# Editing a minibinder against endoribonuclease YbeY

The target is endoribonuclease YbeY from Candidatus Fermentithermobacillaceae bacterium.

Target sequence: MSDLAVELVCMCLEREGRGDRRWEVSVLFTSDAFIAELNREYRGIDGPTDVLSFALSEGEDSGFNEIEGMPDVLGDIVISLDTARAQARSAGKTLEEEIGLLLTHGTLHLLGYDHDTPPKEAAMWGRQDEILSAHFSGKRT

Starting binder sequence: MRVIVERPKGKSYLGLYMRIFELDDDGEVVAFYELPPDGEEASEIRPPSPEEREEARRALEEELARMRRRRRRRARR

Nothing here is measured: all structures and effects on binding are computed predictions.

Step 1. The predicted effect of Y33R/R73K on binding, judged against the incumbent (the best design so far), is a reduction. On a binder strand, R33 keeps the tyrosine's contact with target S2 and adds a salt bridge to target D3. In the tail, K73 engages target F54, A55, L56 and D76, whereas arginine only grazed L56. These gains may be outweighed as binder L16 leaves target L13 and binder R19 loses target E24. Both edits are dropped.

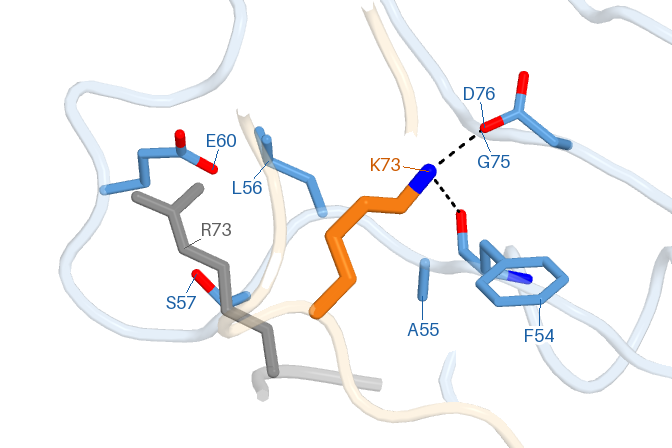
R73K near target F54, A55, L56 and D76, with the old side chain gray, the new one orange and target residues blue. Only one of the repeated predictions is pictured each time, with dashes for its possible hydrogen bonds; a bond that most other predictions lack is treated as absent in the text.

Step 2. Were the binder to take on K11R/Y13F/M67Q, the expected result would be a loss of binding. Loop position 11 gives up its salt bridge to target E7, and the ring at 13 moves from target V6, E7 and C10 toward L13, E14 and W23. On the binder's helix, Q67 trades a hydrogen bond to target Y42 for one to D76. The loop's rearrangement may be the cost, and the incumbent stays.

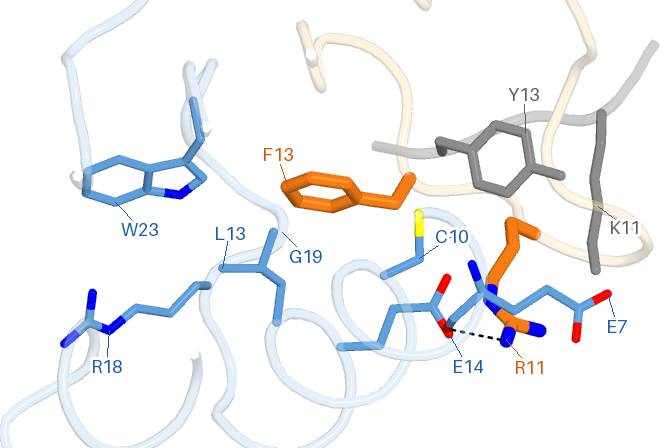
Y13F and K11R near target E7, C10, L13 and W23, with the old binder laid onto the new pose.

Step 3. According to the prediction, the F21I/E22L variant binds far worse than the incumbent. Both positions lie on the binder strand that pairs with the target's sheet. I21 preserves the backbone hydrogen bonds and the contact with target L28, while L22 keeps target F29 but loses L81. Binder L16 and P37 also lose contacts. Such modest changes do not fully explain the drop, and neither edit is kept.

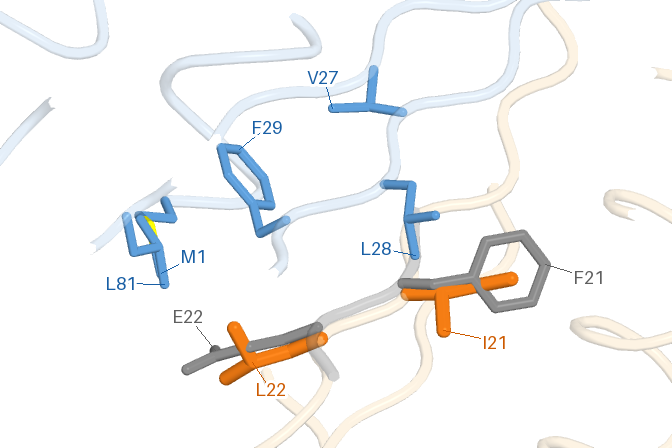
F21I and E22L beside target V27, L28, F29 and L81.

Step 4. Against the incumbent, the F21W/E44Y variant wins on predicted affinity by a wide margin. W21 retains the backbone bonds to target V27 and F29 but gives up target L28, which binder L60 now covers. Y44, on another strand, only brushes target S2, and binder R68 gains a salt bridge to target E41. The larger ring may reseat the binder's helix, though neither edit is tested alone. Both are carried forward.

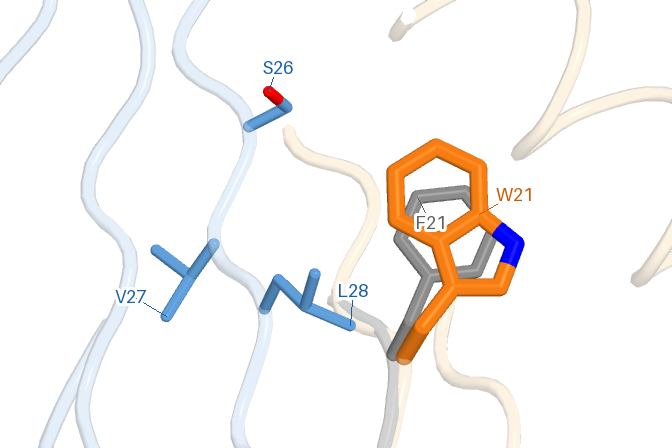
F21W beside target S26, V27 and L28.

Step 5. The modelled effect of M67Y/R68V on binding is a large reduction from the new incumbent. On the helix, Y67 stays against target D76 but exchanges target F54 for L56. V68 rests on target Y42 and, being uncharged, cannot keep the salt bridge to target E41. Binder R66 also loses target E24, so weaker charge pairing along the helix is a plausible cause. The edits are discarded.

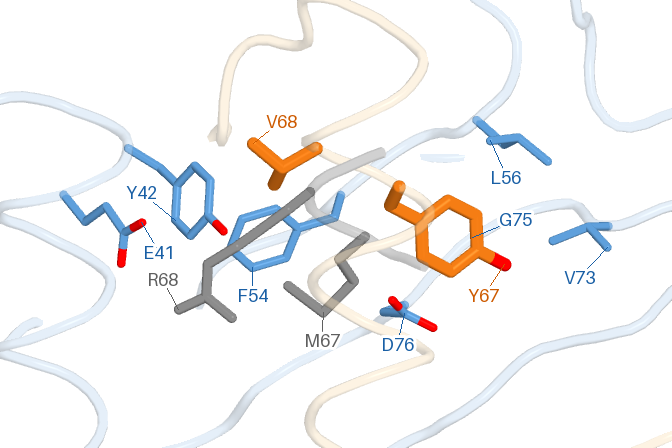
M67Y and R68V among target E41, Y42, F54, L56 and D76.

Step 6. If the binder took on R68N/R74N, predicted binding would weaken. The arginines form salt bridges with target E41 and D114. The shorter, neutral asparagines instead offer a hydrogen bond to target Y42 and a contact with target E58, and binder R73 slips off target F54. These acidic sites seem better served by long, positive side chains, and the arginines stay.

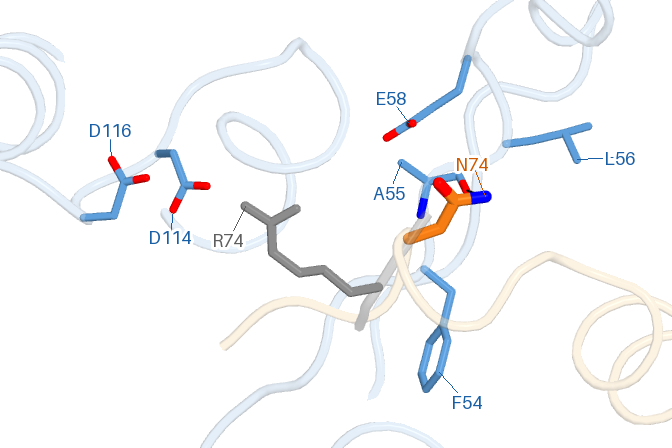
R74N near target F54, E58 and D114.

Step 7. By the prediction, the E63K/R73W variant binds about as well as the incumbent. Helix residue E63 sits near the like charges of target E24 and D76, and lysine turns that into salt bridges. W73 lies against target F54, A55 and L56 but lacks the arginine's hydrogen bonds to their stretch of backbone. A gain and a loss may cancel, and neither edit is adopted.

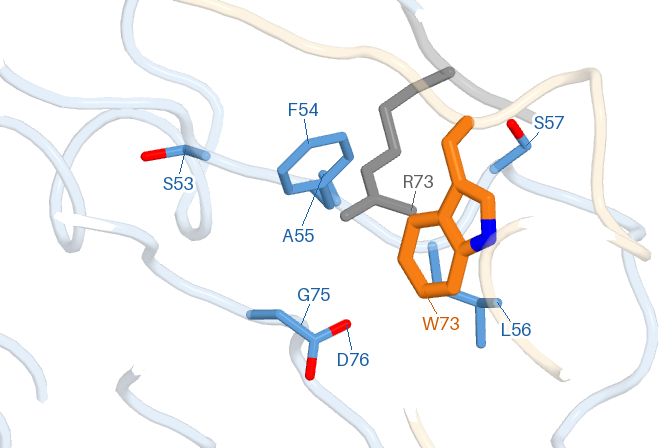
R73W beside target F54, A55 and L56.

Step 8. Against the incumbent, the D25Q/R77M variant roughly ties on computed affinity. In a loop, Q25 replaces a like-charge approach to target D82 with a hydrogen bond. At the tail's tip, M77 loses the salt bridge to target D50, but its backbone still bonds to target H105, H109 and H115. Those bonds need no particular side chain, which may explain the tolerance. The incumbent stands.

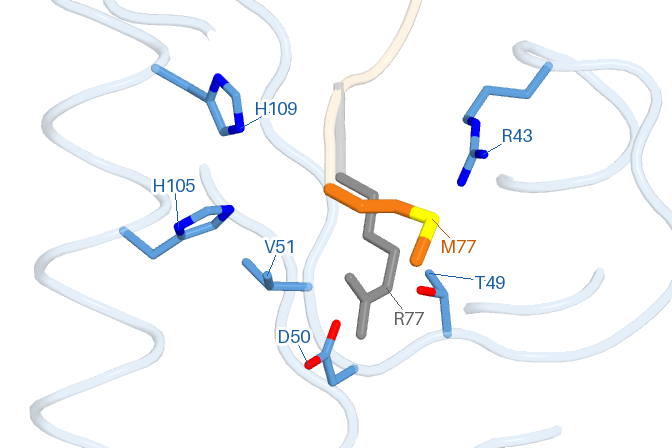
R77M among target R43, T49, D50, H105 and H109.

Step 9. The predicted effect of R19V/I20T/E63A is a steep fall in binding relative to the incumbent. V19 maintains the strand pairing but forfeits the salt bridge to target E24. T20 hydrogen-bonds to target S2, yet brings a smaller, polar side chain to hydrophobic target V27 and F29. A63 no longer reaches target S26. Backbone pairing alone appears insufficient, and the edits are dropped.

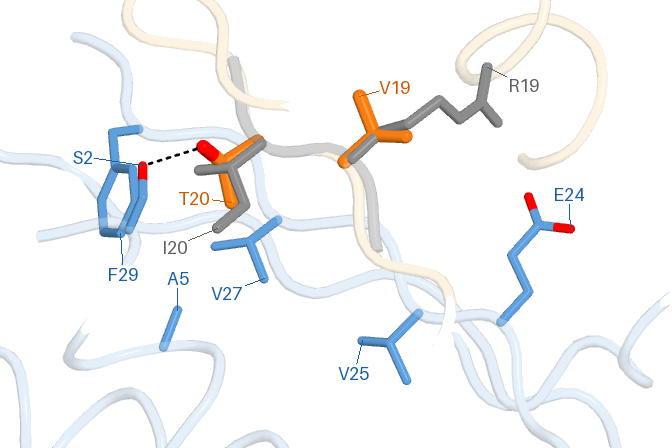
I20T and R19V beside target S2, E24, V27 and F29.

Step 10. Were the binder to adopt L14W/R66Y, little change in binding would be expected. Loop residue L14 lies against target C10, L13, E14 and G19, whereas tryptophan finds no lasting contact. Y66 swaps a salt bridge with target E24 for packing against target L56. A new backbone bond between binder G15 and target W23 may compensate, or the lost contacts may matter little. The incumbent is retained.

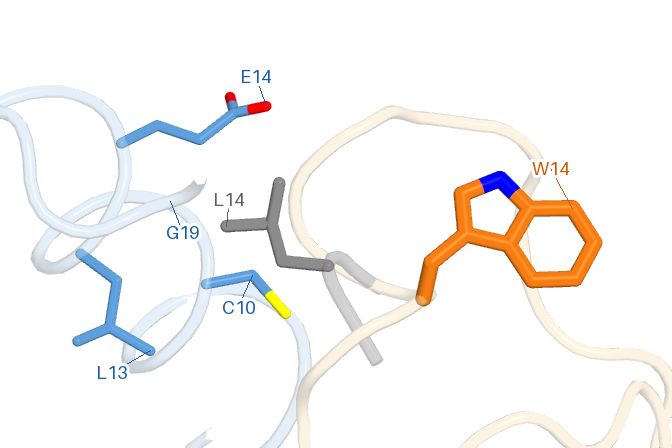
L14W with target C10, L13, E14 and G19.

Step 11. According to the prediction, the D25G/L60Y/R77K variant binds less well than the incumbent. G25 removes a negative charge near target D82, Y60 extends the helix's contact from target L28 to F34, and K77 preserves the salt bridge to target D50. These changes look harmless, and although binder Y13 and Y33 lose contacts with target E7 and V6, no clear explanation emerges. None is kept.

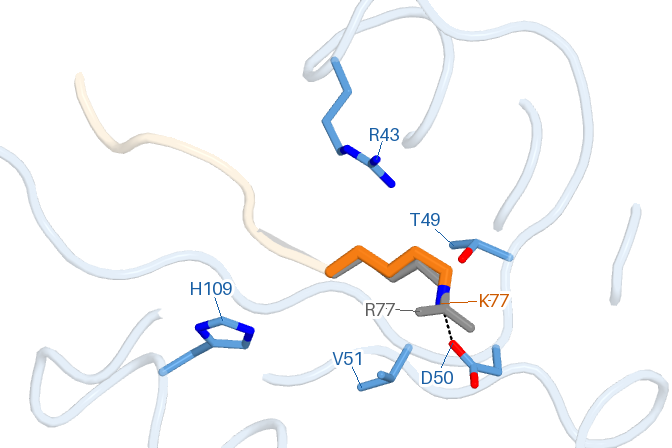
R77K near target R43, T49, D50 and H109.

Step 12. Set against the incumbent, the S12A/L14E/G39K variant wins on predicted affinity. A12 settles against target C10 and E14, where serine had no stable contact. Binder E14 leaves the patch that leucine occupied and only skims target R22, while loop residue K39 stays clear of the target. Alanine's methyl group may suit this helix surface, but the credit cannot be divided. All three edits join the incumbent.

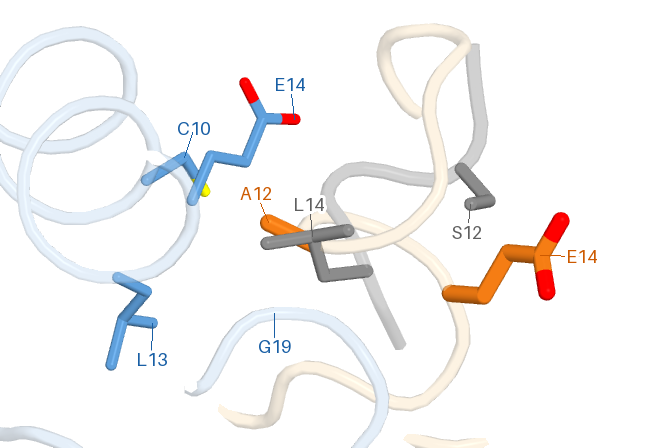
L14E and S12A near target C10, L13, E14 and G19.

Step 13. The computed effect of R19N/R66D/R71L on binding, judged against this incumbent, is a reduction. Binder R19 and R66 both pair with target E24, which neither neutral asparagine nor negative aspartate can do by charge. L71 gains packing against target Y42 and F54, apparently too little to make up for leaving that glutamate without its partners. The edits are set aside.

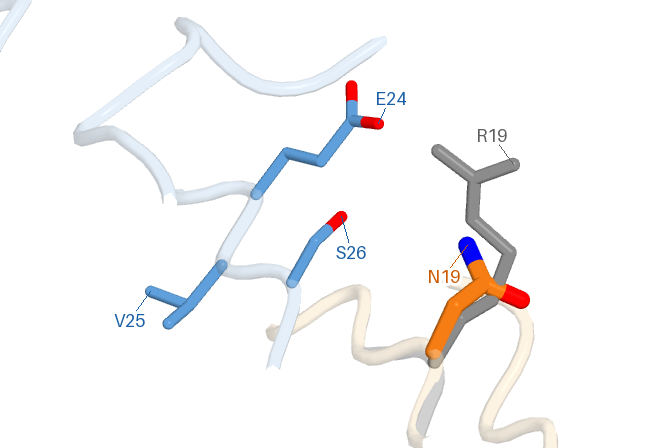
R19N beside target E24, V25 and S26.

Step 14. Were the binder to take on L23S/Y33D/R76K, the predicted result would be a severe loss of binding. In the incumbent, L23 covers target L28, T30 and F34, Y33 meets target S2 and V6, and R76 pairs with target D114. The variant cannot be placed reliably, so its contacts are unknown. Replacing hydrophobic packing with small polar groups is one possible cause. The incumbent stays.

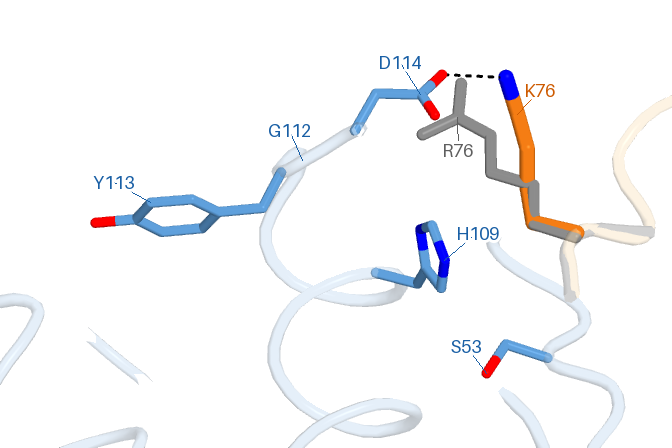
R76K with target S53, H109 and D114.

Step 15. The G15T/A75Q variant is predicted to bind worse than the incumbent. T15 firms up a loop contact with target R22. Q75 leaves alanine's site at target Y42, R43 and F54 and takes over target S53 and H109 from binder R76, which also loses target D114. The longer side chain seems to push the tail out of register. Neither edit goes forward.

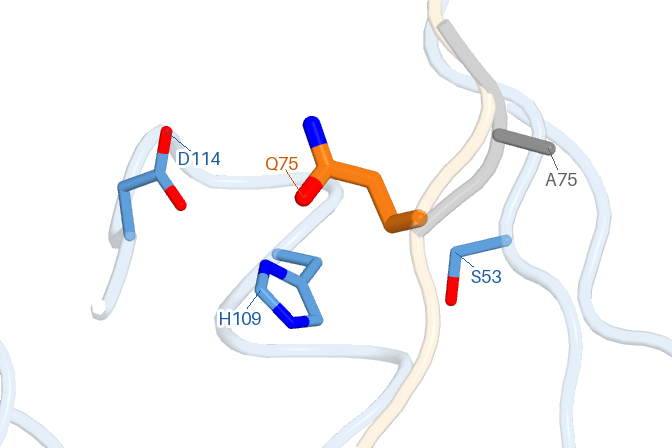
A75Q near target S53, H109 and D114, with the old binder laid onto the new pose.

Step 16. Against the incumbent, the E14L/L16Y/R70S variant loses on modelled affinity. The restored L14 does not recover its former contacts, though Y16 spreads from target W23 onto C10, L13 and R22. Serine at 70 gives up the arginine's salt bridge to target D76 and most of its contact with target L56, which may outweigh the added loop packing. The edits are discarded.

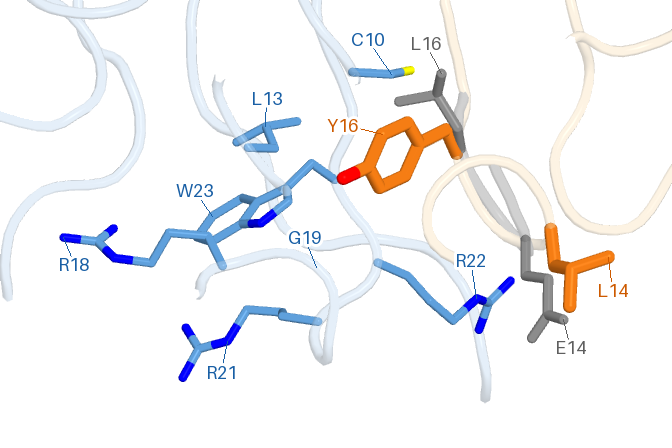
L16Y and E14L near target C10, L13, R22 and W23.

Step 17. The predicted effect of L23I/P37R on binding is a large reduction from the incumbent. I23 touches the same target residues as leucine, including L28 and F34. In a loop, R37 abandons proline's packing against target P71. Isoleucine's branching or the loss of proline's rigidity could be responsible, but the contacts do not settle it. Both edits are dropped.

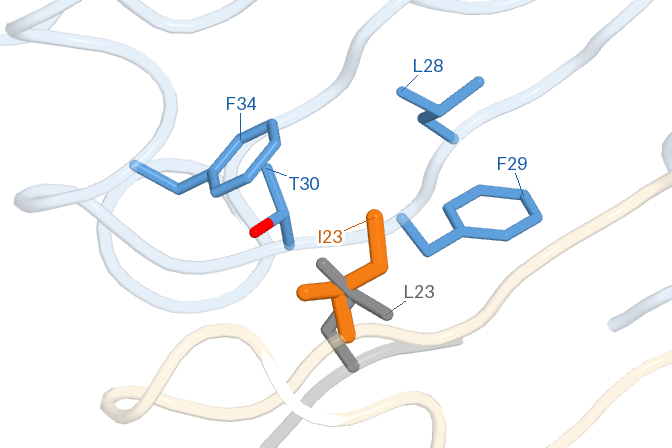
L23I beside target L28, F29, T30 and F34.

Step 18. If the binder took on A12I/M18A/R68Y, predicted binding would fall sharply. No dependable arrangement of the complex emerges, leaving only the old contacts as a guide. Isoleucine may crowd target C10 and E14, alanine probably cannot fill methionine's place against target A5, V6 and V9, and tyrosine cannot form the salt bridge to target E41. The incumbent is unchanged.

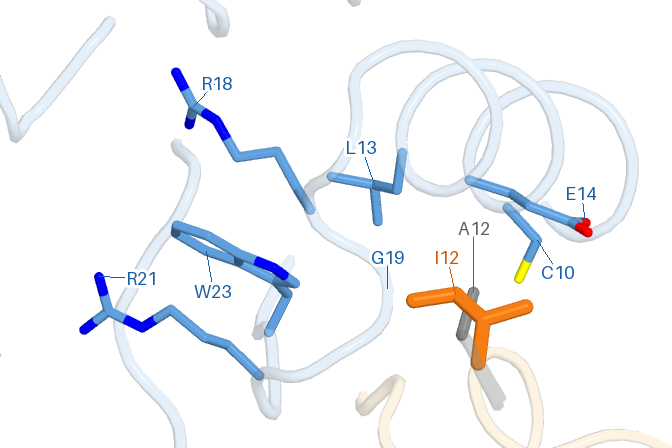
A12I with target C10, L13 and E14.

The best design is the incumbent from step 12, carrying S12A/L14E/F21W/G39K/E44Y. It is predicted to bind far better than the starting design, with a confidently modelled interface.

Final binder sequence: MRVIVERPKGKAYEGLYMRIWELDDDGEVVAFYELPPDKEEASYIRPPSPEEREEARRALEEELARMRRRRRRRARR

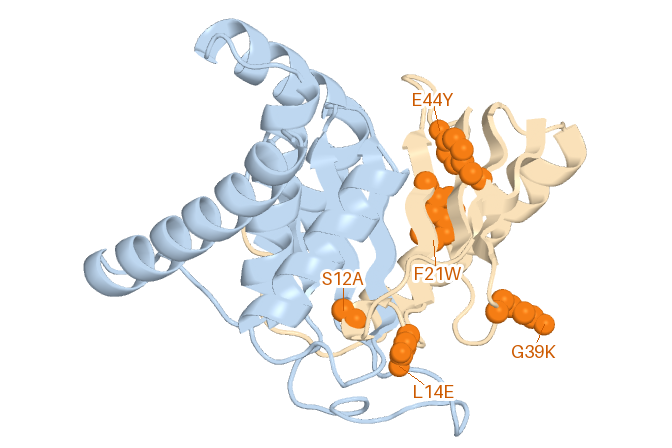
The final complex, with the target pale blue, the binder pale orange and side chains that differ from the start as orange spheres.

The predictions favor a binder whose residues 17 to 23 pair with the target strand from W23 to F29, with hydrophobic M18, I20 and L23 and a positive R19 facing target E24. They also favor tryptophan at binder position 21 and a small nonpolar residue at 12. Since edits always come in groups, each positional preference is an inference.

Along the binder's helix and tail, the favored pattern is arginine at 68, 70 and 76, facing target E41, D76 and D114, with a small residue at 75. Binder positions 14, 25 and 77 appear more forgiving. The predictions argue against shrinking the strand's hydrophobic side chains or making them polar, leaving target E24 or E41 without a positive partner, and assuming that isoleucine is a safe substitute at binder position 21 or 23.